# An antibody against the acidic face of CyaY

The surface this antibody covers is largely helical, with aspartates and glutamates surrounding a few exposed leucines. At its edges lie strand residues, a loop and the end of the chain. It belongs to CyaY, an iron-sulfur cluster assembly protein from Gammaproteobacteria.

The target sequence: MNETEFSDLADDLMLLIEESLDNCGVDIDYETSAGVMTLTIEADDSKVIISRQPAMSQIWVAAKSGGYHFNFDGVSWQCSTTGETLPELLSRVCSEQAGEAVELNF

The starting antibody Fv: VH: EVKLDETGGGLVQPGRPMKLSCVASGFLFGVYPMNWVRQSPEKGLEWVAQIRTKQFNYETYYSDSVKGRFTISRDDSKSSVYLQMNNLRVEDMGIYYCTGERILKAYWGQGTSVTVSS VL: DVVMTQTPLSLPVSLGDQASISCRSSQSQNSRRASLYFRWYLQKPGQSPKVLIYKASDRASGVPDRFSGSGSGTDFTLKISRVEAEDLGVYFCSQDDRKSITFGGGTKLEIK

Structure prediction before any mutation:
Amino acid sequence: MNETEFSDLADDLMLLIEESLDNCGVDIDYETSAGVMTLTIEADDSKVIISRQPAMSQIWVAAKSGGYHFNFDGVSWQCSTTGETLPELLSRVCSEQAGEAVELNF
Amino acid sequence: EVKLDETGGGLVQPGRPMKLSCVASGFLFGVYPMNWVRQSPEKGLEWVAQIRTKQFNYETYYSDSVKGRFTISRDDSKSSVYLQMNNLRVEDMGIYYCTGERILKAYWGQGTSVTVSS
Amino acid sequence: DVVMTQTPLSLPVSLGDQASISCRSSQSQNSRRASLYFRWYLQKPGQSPKVLIYKASDRASGVPDRFSGSGSGTDFTLKISRVEAEDLGVYFCSQDDRKSITFGGGTKLEIK
Repeated sequence: MNETEFSDLADDLMLLIEESLDNCGVDIDYETSAGVMTLTIEADDSKVIISRQPAMSQIWVAAKSGGYHFNFDGVSWQCSTTGETLPELLSRVCSEQAGEAVELNF
Repeated sequence: EVKLDETGGGLVQPGRPMKLSCVASGFLFGVYPMNWVRQSPEKGLEWVAQIRTKQFNYETYYSDSVKGRFTISRDDSKSSVYLQMNNLRVEDMGIYYCTGERILKAYWGQGTSVTVSS
Repeated sequence: DVVMTQTPLSLPVSLGDQASISCRSSQSQNSRRASLYFRWYLQKPGQSPKVLIYKASDRASGVPDRFSGSGSGTDFTLKISRVEAEDLGVYFCSQDDRKSITFGGGTKLEIK
């Protein structure tokens, strides 16, 4: 995928993540600066960092549990090391850090 | 350059079928929900049908005015979307646009004219 | 069964005037979601509609800063600070709920 296609996908993706956080019913603040979105889990003040890697056409997530890299397979963003989609992984790491179920659908 | 090119319009008698086609280029077609929107002097812009992407299992949605008569479909390998219109009525007359819509991008074709007259 | 009510239906102006167009949705939704999928279009004679504003307030590429959009929830406004000849045409609002799209009835901006 070329850089323009990646940018278009990533711009929408960030907006969809924000919408899902607004609707998940758990207190998670988010802030985006320079293409990096920082989630702050209200329960323990822990972070989840979502960033773009345009050179590799990847989305990267850094959470308490580790770092995860996502590639677009034509259908969804997939983490090759865990087999999770981006919504699945973000739901899991946010649930672990919040201490309650967080379901993000995007 | 982004292009959406609608074809298949023309004159048709009430009760007859017609099929519209739209060929897209210049963008990542497979990730865009695709729509047909029609325009008439009486009703202005009116959404007709949507087909979702492969991610959403190509789910389809129709306005109540066309439900049961029209079928939207897509072929991602051809970057194409189609509208099969059965049992056409005079109120279906108008210019039909093919659109591809995401949050921050919306692409529209130039439209194809559908005239329904006896 | 969402209805988008646009006012006025016709807006006669002199060049250089300020213009304001209102759009109201009949259905209340989450304020962020309502704005996220809300757009303004301009249709010039003989052309298809073109997006002016995404997300209620974000100008599309190439749209001059004399166009500004605002609003949230059910009430949205498009303003043109100084109308120019190329601004004449029909303005439409729209709102997408990810399954269907609803359009306003249009506002014709024309010379008085």

Nothing here has been assayed: the structures and all effects on binding are a model's predictions. Each mutant is compared with the template, the best design so far. Antibody residues are marked heavy or light and are numbered sequentially along each chain.

## Heavy CDR1 and light CDR1

Heavy Val31 rests against target Leu9 and Phe72, while light Tyr37 hydrogen-bonds to target Glu19. In what direction, if any, would heavy Val31→Thr with light Tyr37→Arg move binding? Upward, the model predicts, and this mutant becomes the template.

The threonine keeps the same neighbours, and the arginine forms a salt bridge with Glu19. Elsewhere, heavy Gln55 gains contact with target Ser76, while salt bridges from heavy Arg102 to target Asp12 and from light Arg33 to Glu19 disappear. The new charge pair is a plausible benefit, but this mutant cannot separate the two substitutions.

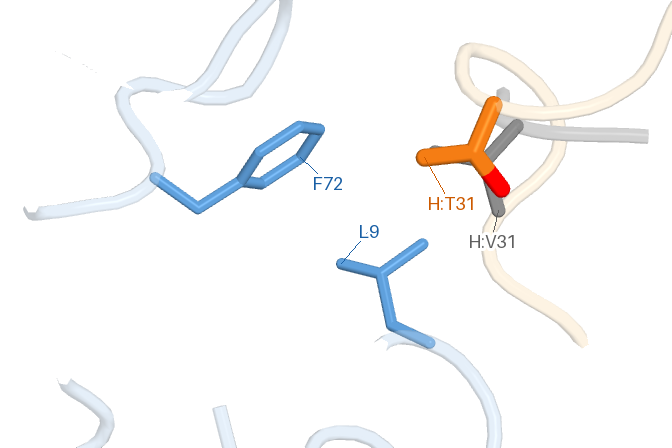
Heavy Val31→Thr beside target Leu9 and Phe72, with the old side chain in gray, the new one in orange and the target's residues in blue. These views use one predicted model apiece and draw its polar contacts as dashes; some don't hold up in repeat predictions, and the text doesn't count them.

Heavy Leu28 lies against target Glu5. Would Leu28→Ile retain, exceed or fall short of the template's binding? It is predicted to fall short. Isoleucine still touches Glu5, so the contacts do not explain the loss, though branching nearer the backbone may suit the loop less well.

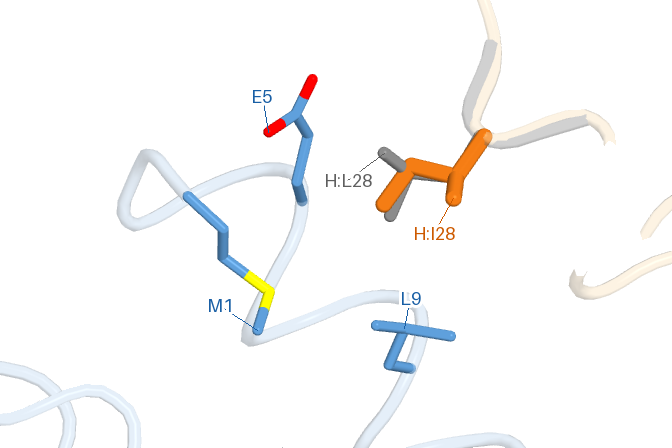
Heavy Leu28→Ile with target Met1, Glu5 and Leu9.

## Across the heavy-chain loops

Heavy Leu104 sits against target Leu15. Would Leu104→Thr be a gain or a loss? A loss in predicted binding. Threonine only grazes target Asp12 and Leu15, although heavy Arg102 regains its salt bridge to Asp12. A short, polar side chain probably covers the exposed leucine too poorly.

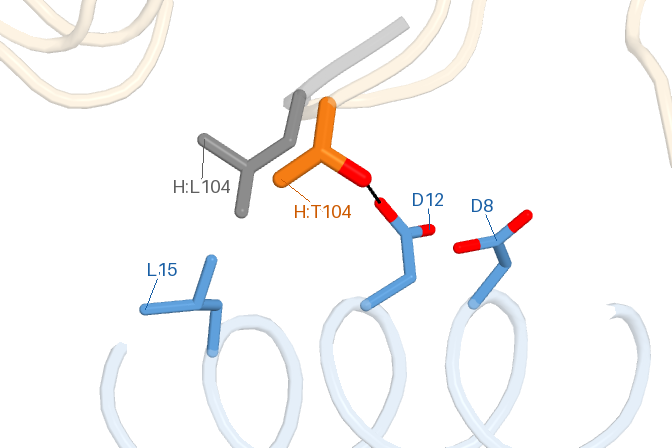
Heavy Leu104→Thr with target Asp8, Asp12 and Leu15.

Heavy Thr53 has no consistent contact with the target. What is the verdict on Thr53→Pro? Unfavourable, with weaker computed binding. Proline makes no lasting contact either, but heavy Thr31 loses target Leu9 and heavy Gln55 loses target Ser76. Meanwhile, heavy Arg102 bridges to target Asp12 and light Arg98 settles against target Glu19. Proline's rigid backbone may reshape the loop and displace its neighbours.

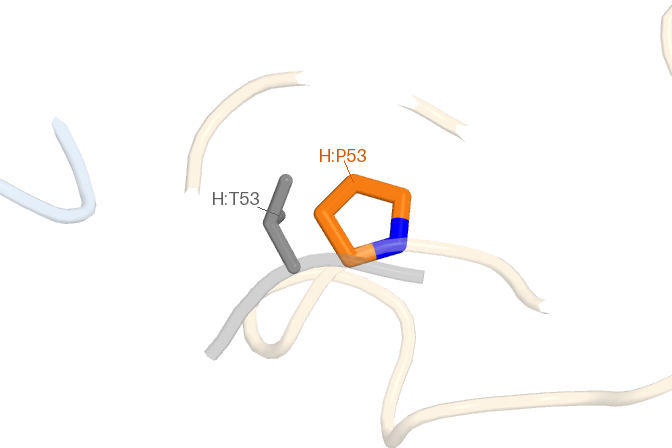
Heavy Thr53→Pro, with no target residue near enough to draw.

Heavy Lys54 touches target Val75, and heavy Arg102 lies over target Leu9 and Asp12. Which way, if any, would Lys54→Val with Arg102→Asn move binding? Sharply downward in the prediction. The model cannot place the antibody reliably, so there are no new contacts to read. Removing two positive charges opposite an acidic surface is a likely cause.

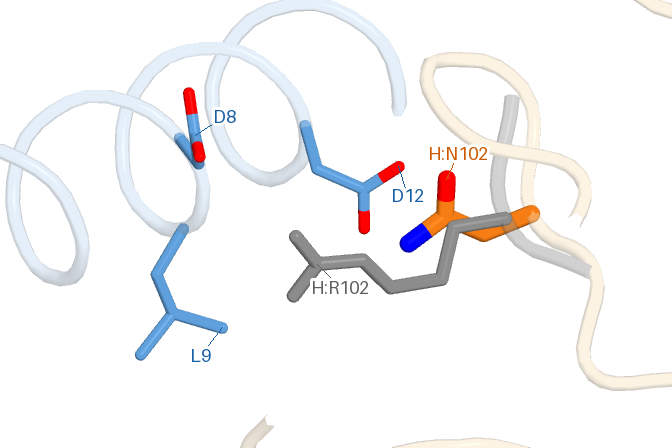
Heavy Arg102→Asn, laid onto the template's pose, with target Asp8, Leu9 and Asp12.

Heavy Thr53 stays mostly clear of the target, while heavy Leu104 covers target Leu15. Would Thr53→Pro with Leu104→Thr match, beat or trail the template? Its predicted binding trails far behind, and no dependable complex emerges. Each substitution hurts alone, and their costs appear to accumulate.

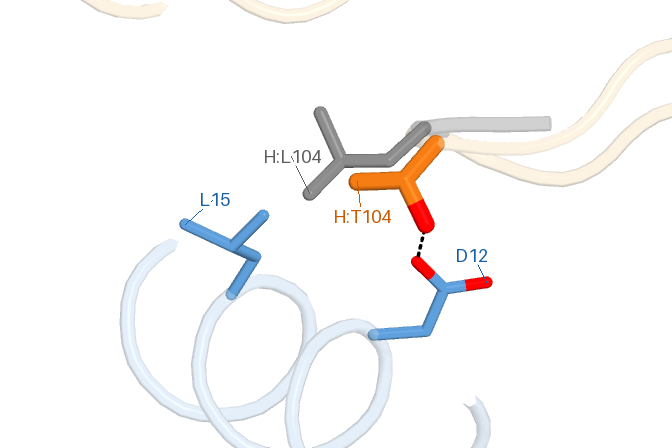
Heavy Leu104→Thr beside target Asp12 and Leu15.

Heavy Gly30 has no regular partner on the target. Would Gly30→Ser, together with heavy Leu104→Thr at the contact with target Leu15, be a gain or a loss? A loss, by the model's estimate. Serine adds a hydrogen bond to the backbone of target Gly74, while threonine again hardly reaches target Asp12 and Leu15. The new bond apparently cannot make up for the lost hydrophobic contact.

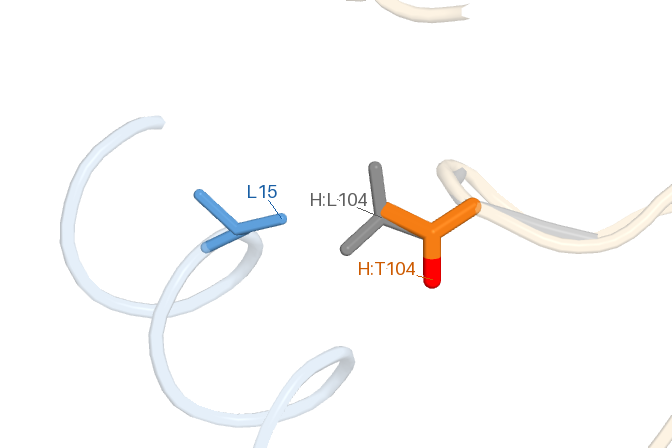
Heavy Leu104→Thr next to target Leu15.

## Heavy CDR2 and the target's C-terminus

Heavy Gln55 touches target Ser76 and hydrogen-bonds to the backbone of target Phe106, whereas heavy Thr53 lacks a stable contact. What is the verdict on Thr53→Pro with Gln55→Leu? Strongly unfavourable, with much weaker predicted binding and no trustworthy placement. Leucine's side chain cannot make that hydrogen bond, which may matter when proline also constrains the loop.

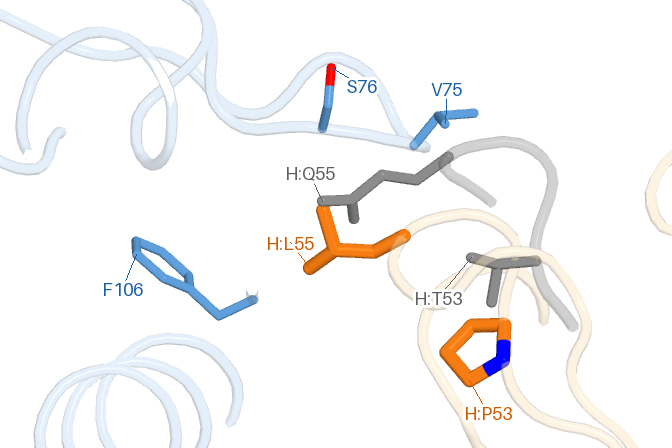
Heavy Gln55→Leu and Thr53→Pro with target Val75, Ser76 and Phe106.

Heavy Phe56 leans on target Phe106. In what direction, if any, would Phe56→His move binding? Upward in the model, and the substitution joins the template. Histidine only brushes Phe106, and light Leu36 loses contact with target Leu15, so the contacts offer no explanation. A smaller, more polar ring may simply be easier to accommodate beside the target's C-terminus.

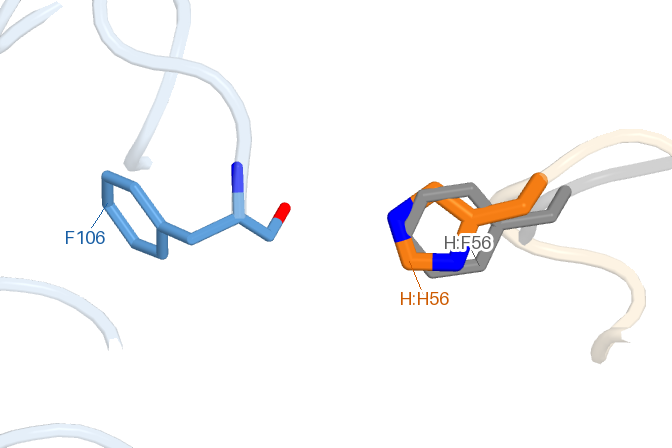
Heavy Phe56→His beside target Phe106.

## Light CDR1 at target Glu19

Light Arg37 forms a salt bridge with target Glu19. Would the reversion Arg37→Tyr retain, exceed or fall short of the template's binding? It falls short in the prediction. Tyrosine rests on Glu19 and hydrogen-bonds to it. Light Arg33 leaves target Asn23 to pair with Glu19, and light Leu36 regains target Leu15.

This mutant isolates light position 37. It suggests that the glutamate is better served by a charged partner there, perhaps partly because that frees light Arg33 to hold Asn23.

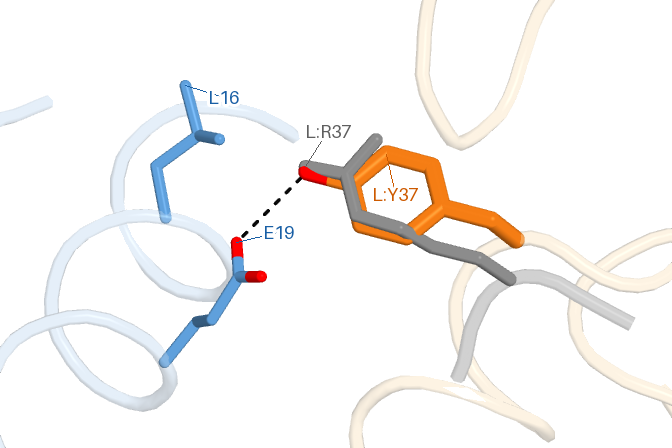
Light Arg37→Tyr with target Leu16 and Glu19.

## Back to heavy CDR2

Heavy Arg52 has no persistent target contact, while heavy Gln55 meets target Ser76 and the backbone of Phe106. Would Arg52→Lys with Gln55→Leu be a gain or a loss? Neither: predicted binding is about the same, and the template stays. Lysine finds no partner, and leucine just skims target Val75, Ser76 and Phe106. The glutamine's hydrogen bond seems dispensable here, unless the lysine offsets its loss.

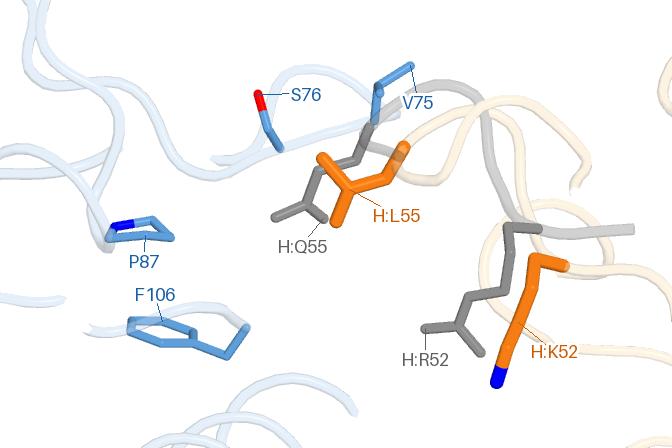
Heavy Gln55→Leu and Arg52→Lys with target Val75, Ser76, Pro87 and Phe106.

Heavy His56 makes only glancing contact with target Phe106. What is the verdict on His56→Met? Unfavourable, with far weaker modelled binding. Methionine lies against target Asn105 and Phe106. Heavy Gln55 reaches target Pro87 and light Arg98 presses on target Glu19, but heavy Leu28 loses target Glu5.

Both methionine and phenylalanine make fuller contact here than histidine, yet both fare worse. A hydrophobic side chain may draw this loop into a less favourable arrangement, though the contacts do not settle it.

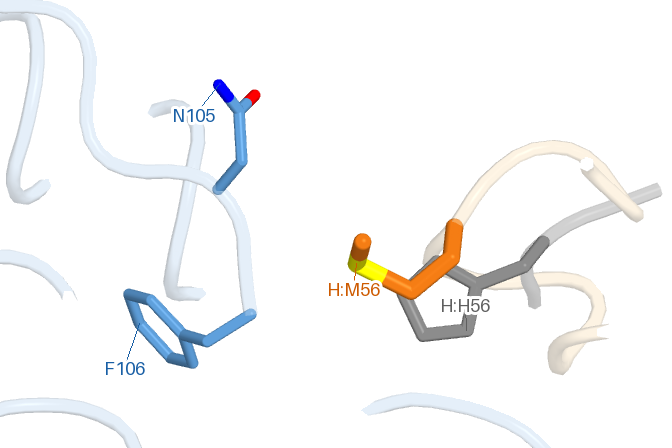
Heavy His56→Met with target Asn105 and Phe106.

## The CDR1 and CDR3 loops along the helix

Heavy Glu101 has no stable target contact, and light Arg98 pairs with target Glu19. Which way, if any, would heavy Glu101→Ser with light Arg98→Glu move binding? Downward, according to the model. Neither new side chain holds on to the target, although light Arg32 gains a salt bridge to target Glu18 and light Leu36 regains target Leu15. The charge reversal near Glu19 is the likelier cause, but it is not tested alone.

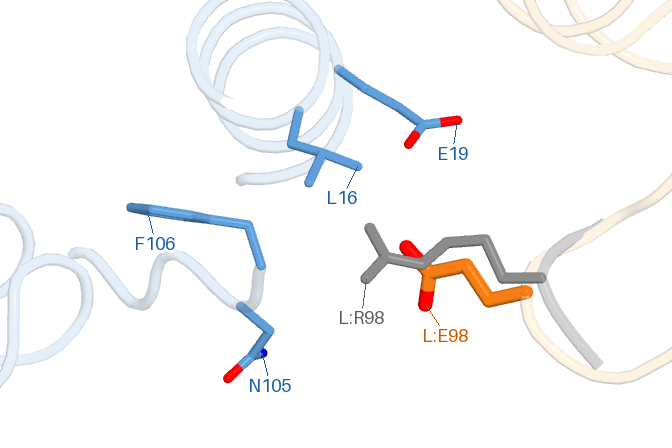
Light Arg98→Glu with target Leu16, Glu19, Asn105 and Phe106.

Heavy Leu28 contacts target Glu5 and Leu9, while light Arg33 lies along target Asn23 and hydrogen-bonds to it. Would heavy Leu28→Lys with light Arg33→Lys match, beat or trail the template? It trails badly in predicted binding, and its position on the target is uncertain. One lysine puts a charge beside a leucine, and the other lacks arginine's broad hydrogen-bonding group. Either could be responsible.

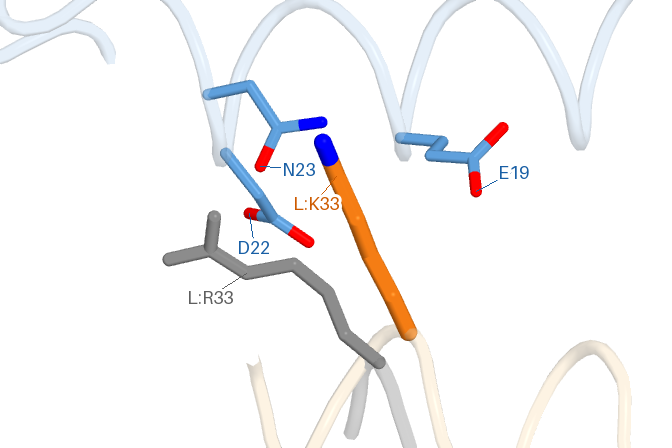
Light Arg33→Lys, laid onto the template's pose, with target Glu19, Asp22 and Asn23.

Heavy Thr31 nestles against target Leu9 and Phe72, and light Leu36 touches target Glu19. Would heavy Thr31→Tyr with light Leu36→Lys be a gain or a loss? A large predicted loss, with no reliable docking. Tyrosine may be too bulky for a site that takes valine or threonine, or lysine may crowd an already positive loop.

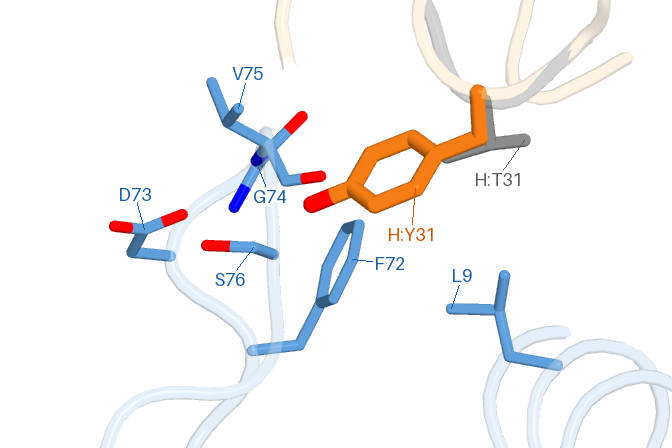
Heavy Thr31→Tyr, laid onto the template's pose, with target Leu9 and the stretch from Phe72 to Ser76.

Heavy Arg102 rests against target Asp12. What is the verdict on Arg102→Asn alone? Very unfavourable: computed binding is far weaker, and the model finds no convincing complex. The arginine matters even without a salt bridge in the template, probably through its reach and its positive charge near the acidic helix. This substitution could be enough to explain the earlier result with heavy Lys54→Val.

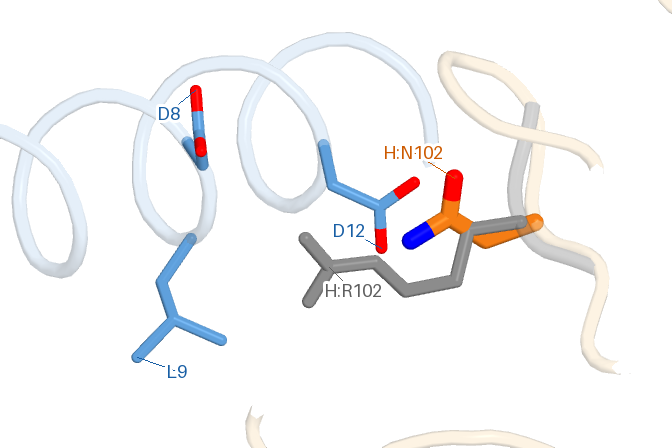
Heavy Arg102→Asn, overlaid on the template's pose, near target Asp8, Leu9 and Asp12.

Heavy Leu28 covers target Glu5 and Leu9, and light Arg33 holds target Asn23. In what direction, if any, would heavy Leu28→Val with light Arg33→Glu move binding? Steeply downward, the model predicts, leaving no clear binding position. Glutamate may be repelled by target Glu19 and Asp22, and valine has less reach than leucine. Their shares of the loss are unknown.

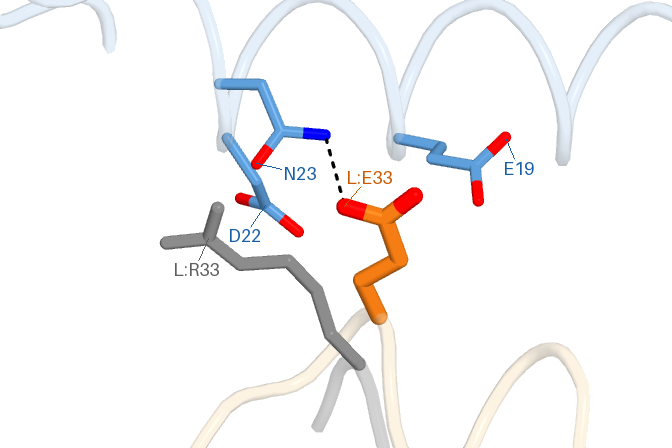
Light Arg33→Glu with target Glu19, Asp22 and Asn23.

## Heavy CDR2 and CDR3

Heavy Lys54 meets target Val75, and heavy Leu104 meets target Leu15. Would Lys54→Phe with Leu104→Phe retain, exceed or fall short of the template's binding? It is predicted to fall far short, with no placement firm enough to interpret. The rings may be too large for these sites, and losing a positive charge may add to the cost.

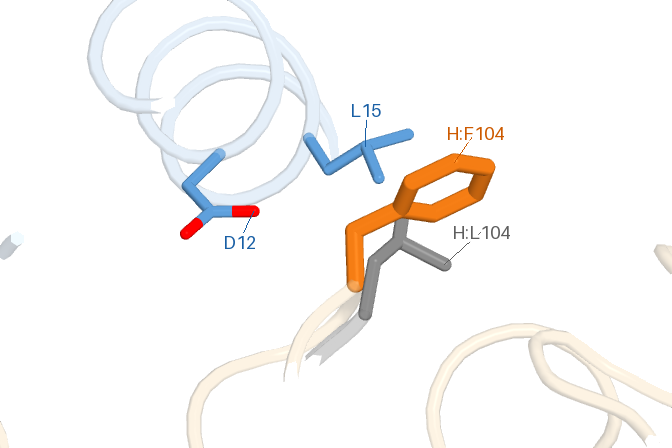
Heavy Leu104→Phe with target Asp12 and Leu15.

## The whole interface

The best design carries heavy Val31→Thr, heavy Phe56→His and light Tyr37→Arg. It is predicted to bind far better than the starting antibody, and its interface is modelled with confidence.

Its sequence: VH: EVKLDETGGGLVQPGRPMKLSCVASGFLFGTYPMNWVRQSPEKGLEWVAQIRTKQHNYETYYSDSVKGRFTISRDDSKSSVYLQMNNLRVEDMGIYYCTGERILKAYWGQGTSVTVSS VL: DVVMTQTPLSLPVSLGDQASISCRSSQSQNSRRASLRFRWYLQKPGQSPKVLIYKASDRASGVPDRFSGSGSGTDFTLKISRVEAEDLGVYFCSQDDRKSITFGGGTKLEIK

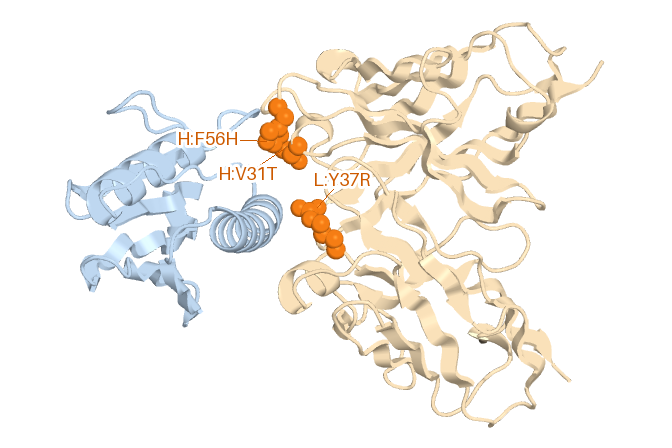
The final complex, with the target in pale blue, the antibody in pale orange and the side chains that differ from the start as orange spheres.

The predictions favour long, positive side chains along CyaY's acidic helix. The clearest cases, each tested alone, are light Arg37 at target Glu19 and heavy Arg102 at target Asp12. Light Arg98 also pairs with Glu19, and light Arg33 hydrogen-bonds to target Asn23. Heavy Lys105 and light Arg32, neither of them varied, form salt bridges with target Asp8 and Asp22 respectively.

Among those charges, the model prefers leucine at heavy 104, over target Leu15, and at heavy 28, over target Glu5 and Leu9. Heavy Ile103, also unvaried, covers target Leu15 and Leu16 while its backbone hydrogen-bonds to Asp12. A compact side chain at heavy 31 fits against target Leu9 and Phe72. At the rim, heavy Lys54 touches target Val75, heavy Gln55 looks replaceable in some settings, and histidine is the best residue tried at heavy 56.

The predictions argue against removing or reversing positive charges that face the helix, trading heavy Leu104 for a small polar residue, putting proline at heavy 53, or placing a hydrophobic side chain at heavy 56 for the sake of extra contact.